# Designing a minibinder for a HIT domain protein

The target is a HIT domain-containing protein from Schleiferilactobacillus harbinensis, possibly a single domain of it. The binder is a 76-residue helical miniprotein.

Target sequence: MTNCIFCQIIAGVLPSYRIAENKQAIAFLATARDMDGHILVVPRQHIQSILDCDDATLAAVMQLTRQISAHLVQACGYAGVNLLNASGTNAGQSVPHFHIHILPRRTGDGINAWPALPGATEDLATIAQRIRLN

Starting binder: QNYKYSVEEFIKRKGKQRDFLEELVEKKPEYKKLLDDYNYLLEEAKENKGNSQIEAIMSYGEFFADLLEKLKEKLK

Structure prediction before any mutation:
């Protein structure tokens, strides 16, 4: 049996450095030590990804994300933020609990959160016709 | 991958640290929580070697190792 590690953090079974919370969401520092200030914002309820998330919970997660991001830039001296999310293992989701990454940025920090992509193989009109909603 | 060790090496290293904590808790039961955290992470690592969250499990193991080293310095 595998328990979700983020659920254990939310329940207080595992310790965390809490950053902020609201009724439906909580934010804490990532422990990967891959950069200073890497924050995770998660719903308190176990929801596997954005694909499974109801509108109210999604709003609570994104409202907390906005609040923290503004605080980091306006009060903590960061130059900006990147927001990242992955749904599914093929997109790089390792913990199966919906989470938004907040990466606070400083000028010259050496981080590439926006890597070059390998390029498109189909024209825009073909893609748009295939994927548009309705 | 970075310079981190394998899951097997992680289990070995954290197991040694957990064994130290087992002896410590016999005399200082206030550290029972840290022992419980080590046991939890060791069990999760053993059960989840191929699981996508293994990196998060190992990252927490290093977080607890840092706490343990600070504890050892206080006990000197």
């Amino acid at each position: 049996m595998t328990n979700c590690i983020f659920c254990q953090i939310i329940a207080g079974v595992l310790p965390s450095y809490r950053i902020a919370e609201n009724k439906q969401a909580i934010a804490f520092l990532a422990t990967a030590r891959d950069m200073d200030g890497h924050i995770l914002v998660v719903p308190r309820q176990h929801i596997q990804s954005i694909l499974d998330c109801d509108d109210a919970t999604l709003a609570a997660v994104m409202q907390l994300t906005r609040q923290i991001s503004a605080h980091l830039v306006q009060a903590c001296g960061y130059a900006g933020v990147n927001l990242l999310n992955a749904s599914g293992t093929n997109a790089g989701q390792s913990v199966p609990h919906f989470h938004i990454h907040i990466l606070p940025r400083r000028t010259g920090d050496g981080i590439n959160a926006w890597p070059a992509l390998p390029g498109a193989t189909e024209d825009l009109a073909t893609i748009a016709q295939r994927i548009r909603l309705n | 991958q970075n310079y981190k060790y394998s899951v097997e090496e992680f289990i070995k290293r954290k197991g040694k640290q957990r064994d130290f904590l087992e002896e410590l808790v016999e005399k200082k039961p206030e550290y029972k929580k840290l022992l419980d955290d080590y046991n939890y992470l060791l069990e999760e690592a053993k059960e989840n070697k191929g699981n996508s969250q293994i990196e998060a499990i190992m990252s927490y193991g290093e977080f607890f190792a840092d706490l343990l080293e600070k504890l050892k310095e206080k006990l000197k």

The site is mostly loops. Target residues I5, Q8 and I9 sit on a helix, flanked by N3 and C4 and by a loop running from G12 to Y17. Two more target loops supply T31 to R33 and Q93 to P96. The binder faces them with helices 2 and 3.

Nobody has measured binding here: every structure and outcome is a computer prediction. Each round compares a script-chosen variant with the working design, the best one so far.

Round 1. If we introduce Q53->S, does binding go down? Prediction: yes, it drops. On binder helix 3, Q53 hydrogen bonds to the target backbone at N3 and I5, pairs backbone to backbone with target S94, and rests against target V95. Serine is probably too short to bridge these segments, and the variant has no reliable docked position.

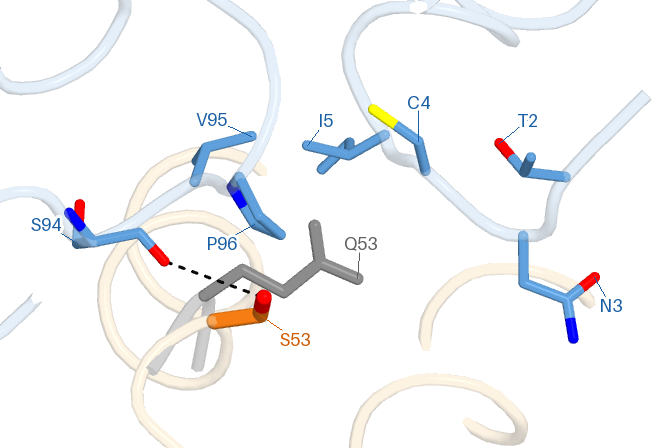
Q53->S near target N3, I5, S94 and V95, with the old side chain gray, the new one orange and target residues blue. These views use one predicted model apiece and draw its polar contacts as dashes; some don't hold up in repeat predictions, and the text doesn't count them.

Round 2. Any binding penalty from N48->S + I57->H? Prediction: yes, a penalty. N48 on helix 2 has no consistent target contact, and I57 on helix 3 only grazes target I5. Histidine may fit poorly beside that nonpolar residue, but the variant's placement is uncertain and neither change is tested alone.

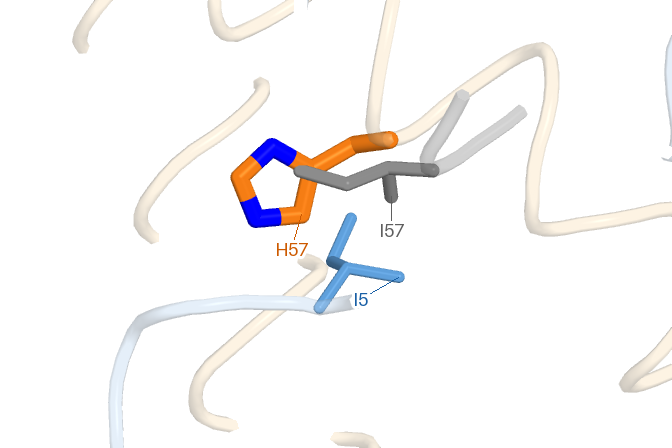
I57->H beside target I5.

Round 3. Is binding better after Y40->S, or not? Prediction: no, it's worse. Y40 on helix 2 lies against target Q8 and L14, and with serine the binder docks unconvincingly. At this stage, the design may depend on the coverage a larger side chain provides.

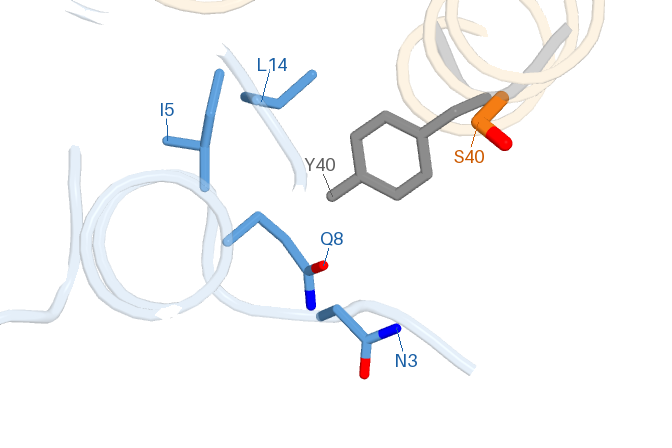
Y40->S overlaid on the earlier pose, near target Q8 and L14.

Round 4. Does the Q53->I variant gain or lose affinity? Prediction: it loses affinity. Isoleucine's side chain cannot make glutamine's hydrogen bonds to target N3 and I5, which may be why no trustworthy complex emerges.

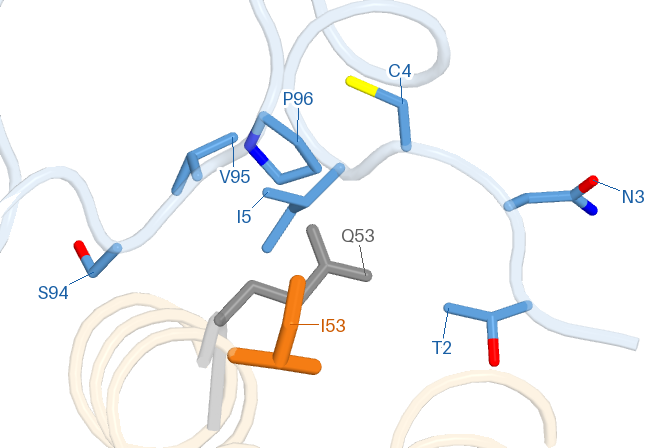
Q53->I overlaid on the earlier pose, near target N3, I5 and V95.

Round 5. Does Y60->N do anything to binding? Prediction: yes, it weakens it. Y60 on helix 3 nestles against target I5, I9 and T31 and hydrogen bonds to the backbone of target P15. Asparagine likely lacks the surface and reach to do both jobs, and the binder's position becomes uncertain.

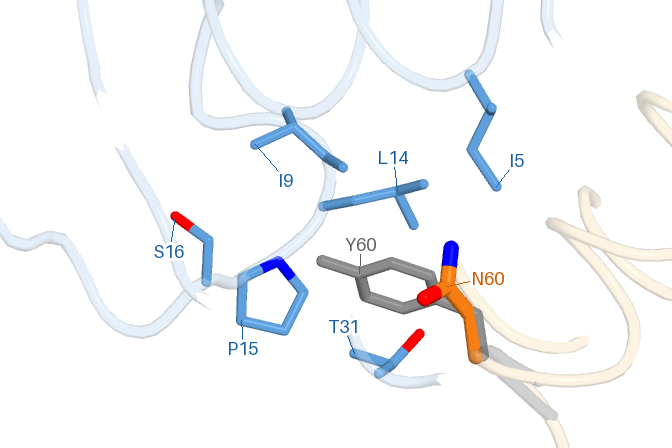
Y60->N overlaid on the earlier pose, among target I5, I9, P15 and T31.

Round 6. If we put in Q53->D, does binding fall? Prediction: yes, it falls. No dependable pose remains to inspect. Aspartate is shorter than glutamine and its charged side chain donates no hydrogen bonds, so it probably makes a poor partner for the target backbone at N3 and I5.

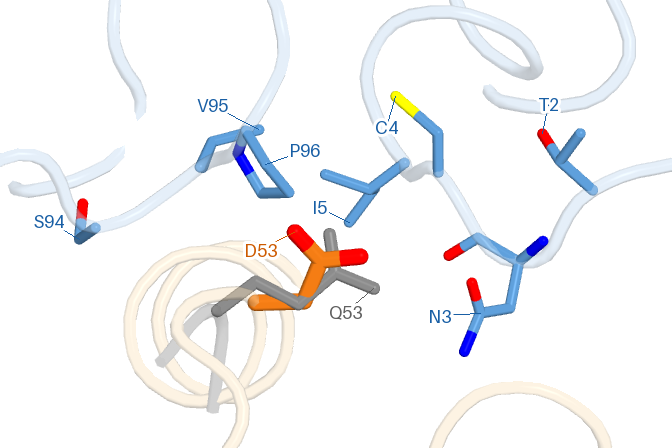
Q53->D beside target N3, C4, I5 and S94.

Round 7. Is there a binding cost to Q53->L? Prediction: yes, there is. Leucine is close to glutamine in size, yet the docking is again unresolved. Bulk apparently cannot stand in for the amide that bonds to the target backbone.

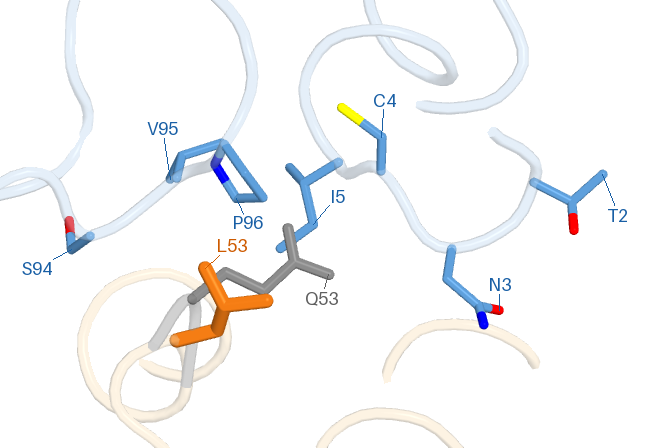
Q53->L beside target N3, I5, V95 and P96.

Round 8. Is binding better after Y40->L + E44->Y? Prediction: no better, about the same. On helix 2, L40 keeps target L14 but lets go of Q8. Where E44 only brushed target N3, Y44 leans on it, contacts and hydrogen bonds to target Q8, and bonds to the backbone of target T2. Gains and losses may cancel, and the starting binder remains the working design.

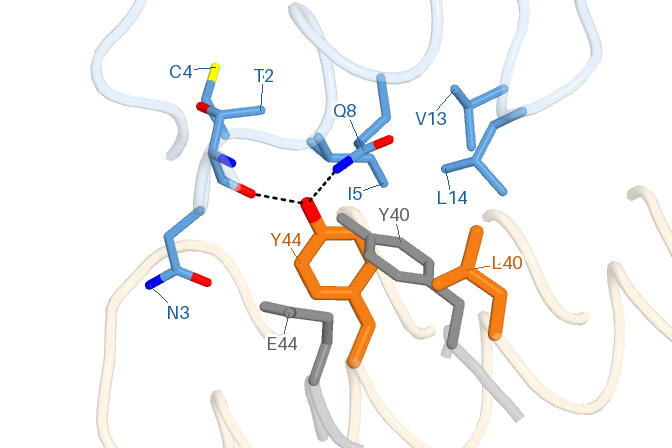
Y40->L + E44->Y near target T2, N3, Q8 and L14.

Round 9. Does the D37->A variant gain or lose affinity? Prediction: it gains affinity. Both residues, on helix 2, only skim target V13, L14 and P15, so direct contacts don't explain it. Removing a charge beside that nonpolar stretch may help. Elsewhere, binder Y40 picks up target I5 and binder E44 settles against target N3, while binder K33 loses its bond to target V13. A37 joins the working design.

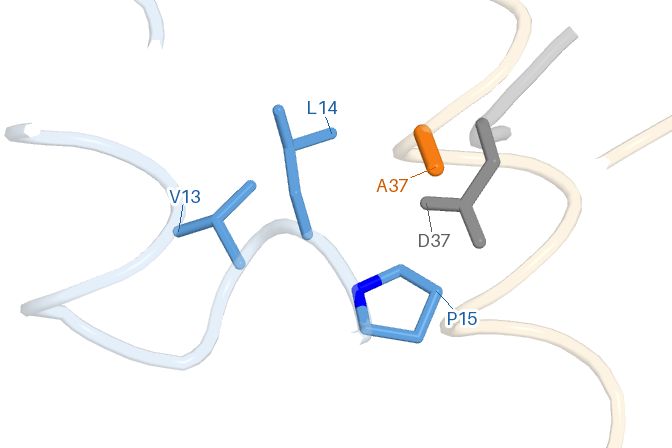
D37->A beside target V13, L14 and P15.

Round 10. Does E44->L affect binding at all? Prediction: yes, it strengthens it greatly. E44 touches target N3, whereas leucine reaches both N3 and I5. A greasy side chain plausibly suits that isoleucine better than a carboxylate does. Binder Y40 gives up target I5, and binder Y60 trades packing against target T31 for L14 and P15. L44 is carried forward.

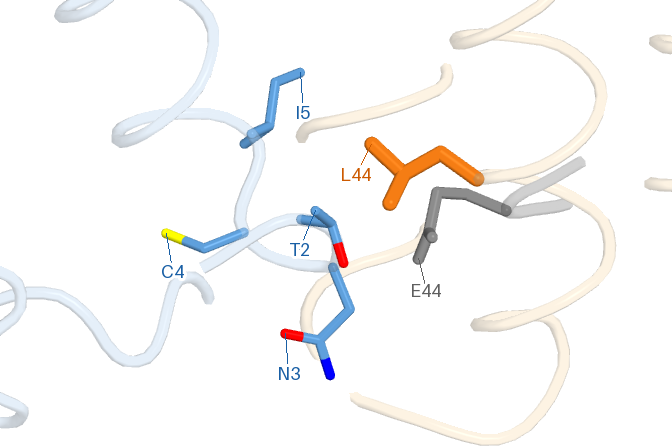
E44->L beside target N3 and I5.

Round 11. If we introduce Y40->E, does binding go down? Prediction: no, it holds roughly steady. Y40 now touches target T2, Q8 and L14 and bonds to the T2 backbone. Glutamate drops T2, keeps the other two and adds target V13. With L44 in place, the binder may have little need of a ring here. The working design stays as it is.

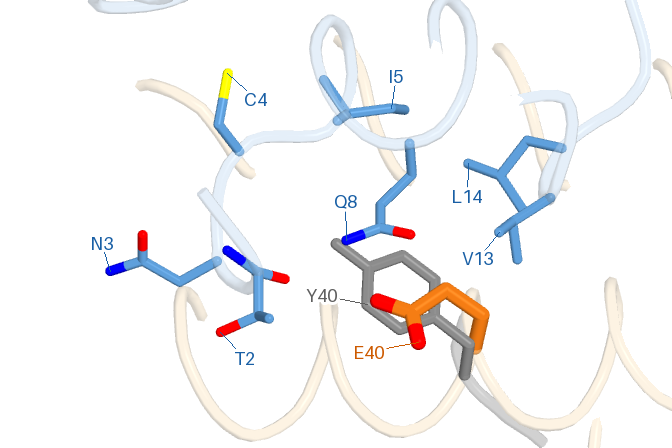
Y40->E near target T2, Q8, V13 and L14.

Round 12. Any binding penalty from S52->N? Prediction: none to speak of, and no bonus either. S52 on helix 3 touches target S94 and hydrogen bonds to its backbone. Asparagine loses the bond but touches both target S94 and T89. The change is not kept.

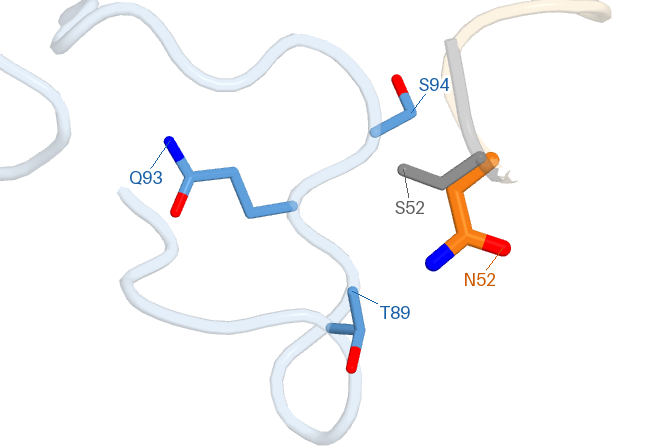
S52->N near target T89, Q93 and S94.

Round 13. Is binding better after F63->M, or not? Prediction: not better, essentially unchanged. F63 on helix 3 covers target S16, Y17 and T31, while methionine covers target P15, Y17 and T31. A flexible nonpolar chain seems able to replace the ring. The working design retains F63.

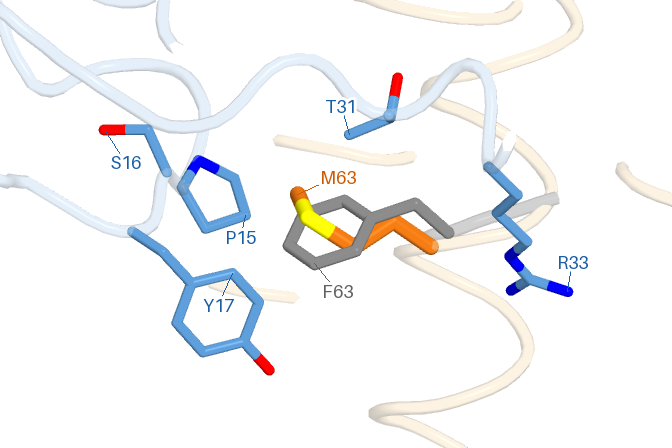
F63->M among target P15, S16, Y17 and T31.

Round 14. Does the Y40->N + S59->D variant gain or lose affinity? Prediction: it gains. N40 touches only target V13, giving up T2, Q8 and L14. On helix 3, D59 rests against target A32 and forfeits serine's hydrogen bonds to target T31 and A32. Meanwhile, binder L44, Q53 and I57 gain contacts with target Q8, V95 and I5, respectively. The binder may sit more snugly, and aspartate may suit the nearby positive charge of target R33, but neither change can be credited alone. Both are kept.

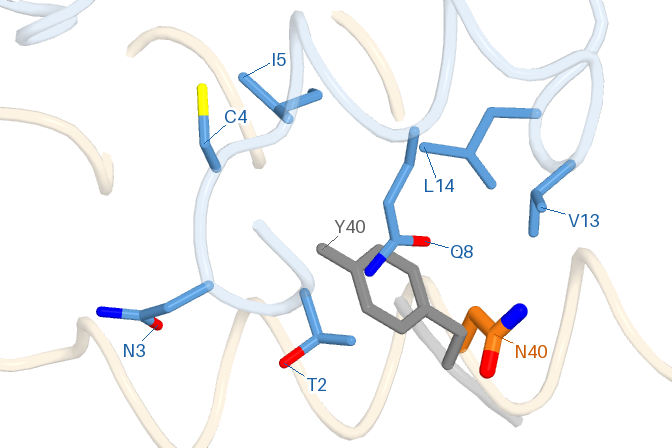
Y40->N near target T2, Q8, V13 and L14.

Round 15. Does Y60->F do anything to binding? Prediction: yes, it weakens it. Phenylalanine preserves the ring's contacts with target I5, I9, L14 and P15, but has no hydroxyl to bond to the P15 backbone. A bond from the residue's own backbone to target T31 also goes. Together with round 5, this suggests that both ring and hydroxyl matter. Y60 stays.

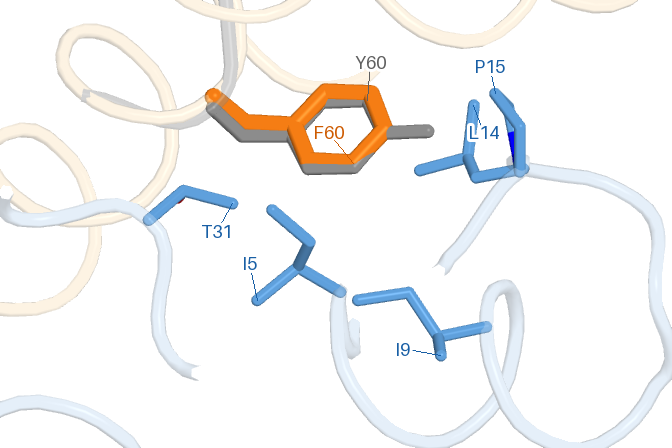
Y60->F among target I5, I9, L14, P15 and T31.

Round 16. If we make F64->L, does binding go down? Prediction: no, it goes up. Either residue, on helix 3, sits against target P15. The smaller leucine may fit more comfortably, though the contacts show no clear reason. Binder Y60 loses its backbone bond to target T31, so that bond looks dispensable. L64 enters the working design.

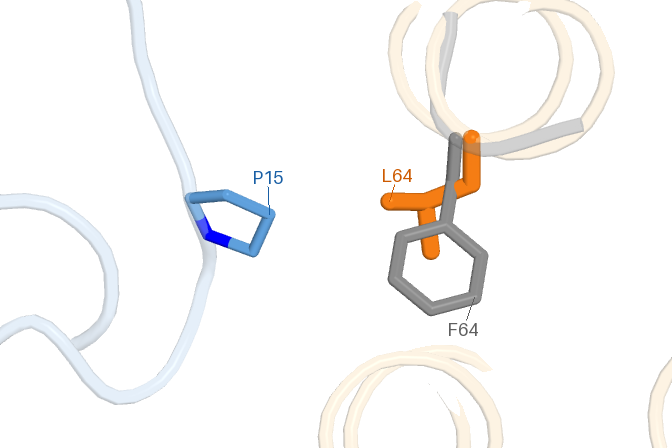
F64->L beside target P15.

Round 17. Any binding penalty from S52->A? Prediction: no real penalty, and no bonus. Alanine still touches target S94 without serine's hydrogen bond. As with asparagine, losing that bond appears to cost little. The working design keeps S52.

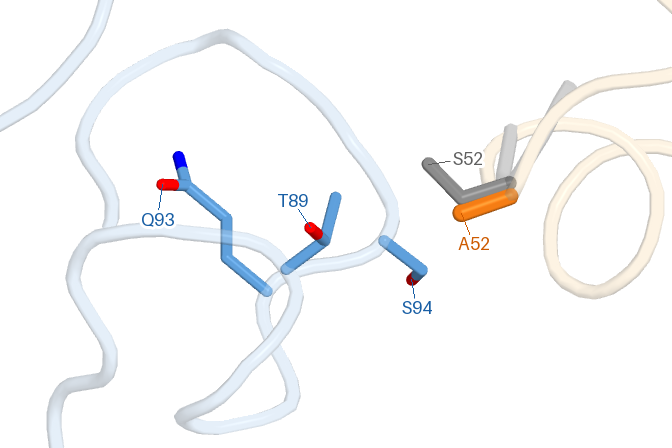
S52->A near target T89, Q93 and S94.

The best design overall comes from round 16 and carries D37->A + Y40->N + E44->L + S59->D + F64->L. It is predicted to bind far better than the start, with a confidently modelled interface that includes a salt bridge from binder D66 to target R33.

Final binder: QNYKYSVEEFIKRKGKQRDFLEELVEKKPEYKKLLDAYNNLLELAKENKGNSQIEAIMDYGEFLADLLEKLKEKLK

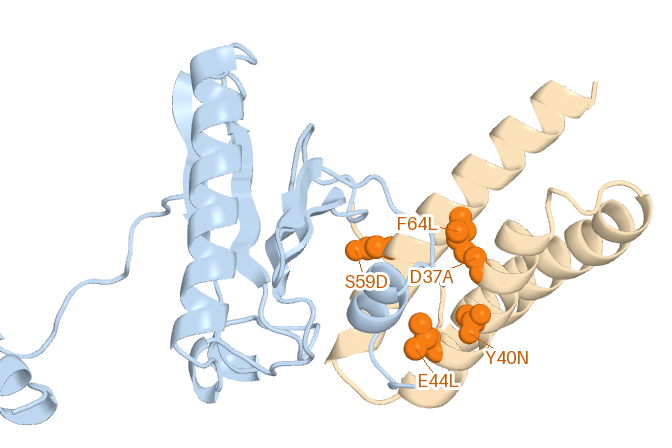
The final complex, with the target pale blue, the binder pale orange and side chains that differ from the start as orange spheres.

So what does this target want? The predictions favor two binder anchors that hydrogen bond to its backbone: glutamine at 53, reaching target N3 and I5, and tyrosine at 60, bonding to target P15 while its ring covers the neighboring nonpolar patch. Around them, they favor nonpolar binder residues: above all leucine at 44 against target I5, then alanine at 37 and leucine at 64 by target P15, with phenylalanine or methionine at 63.

Binder N40 and D59 are favored as a pair, while position 52 accepts serine, asparagine or alanine. The predictions argue against acidic residues at binder positions 37 and 44, shorter or nonpolar replacements for Q53, and removing either the ring or the hydroxyl of Y60. At least in the starting binder, they also disfavor Y40->S and the combination N48->S + I57->H.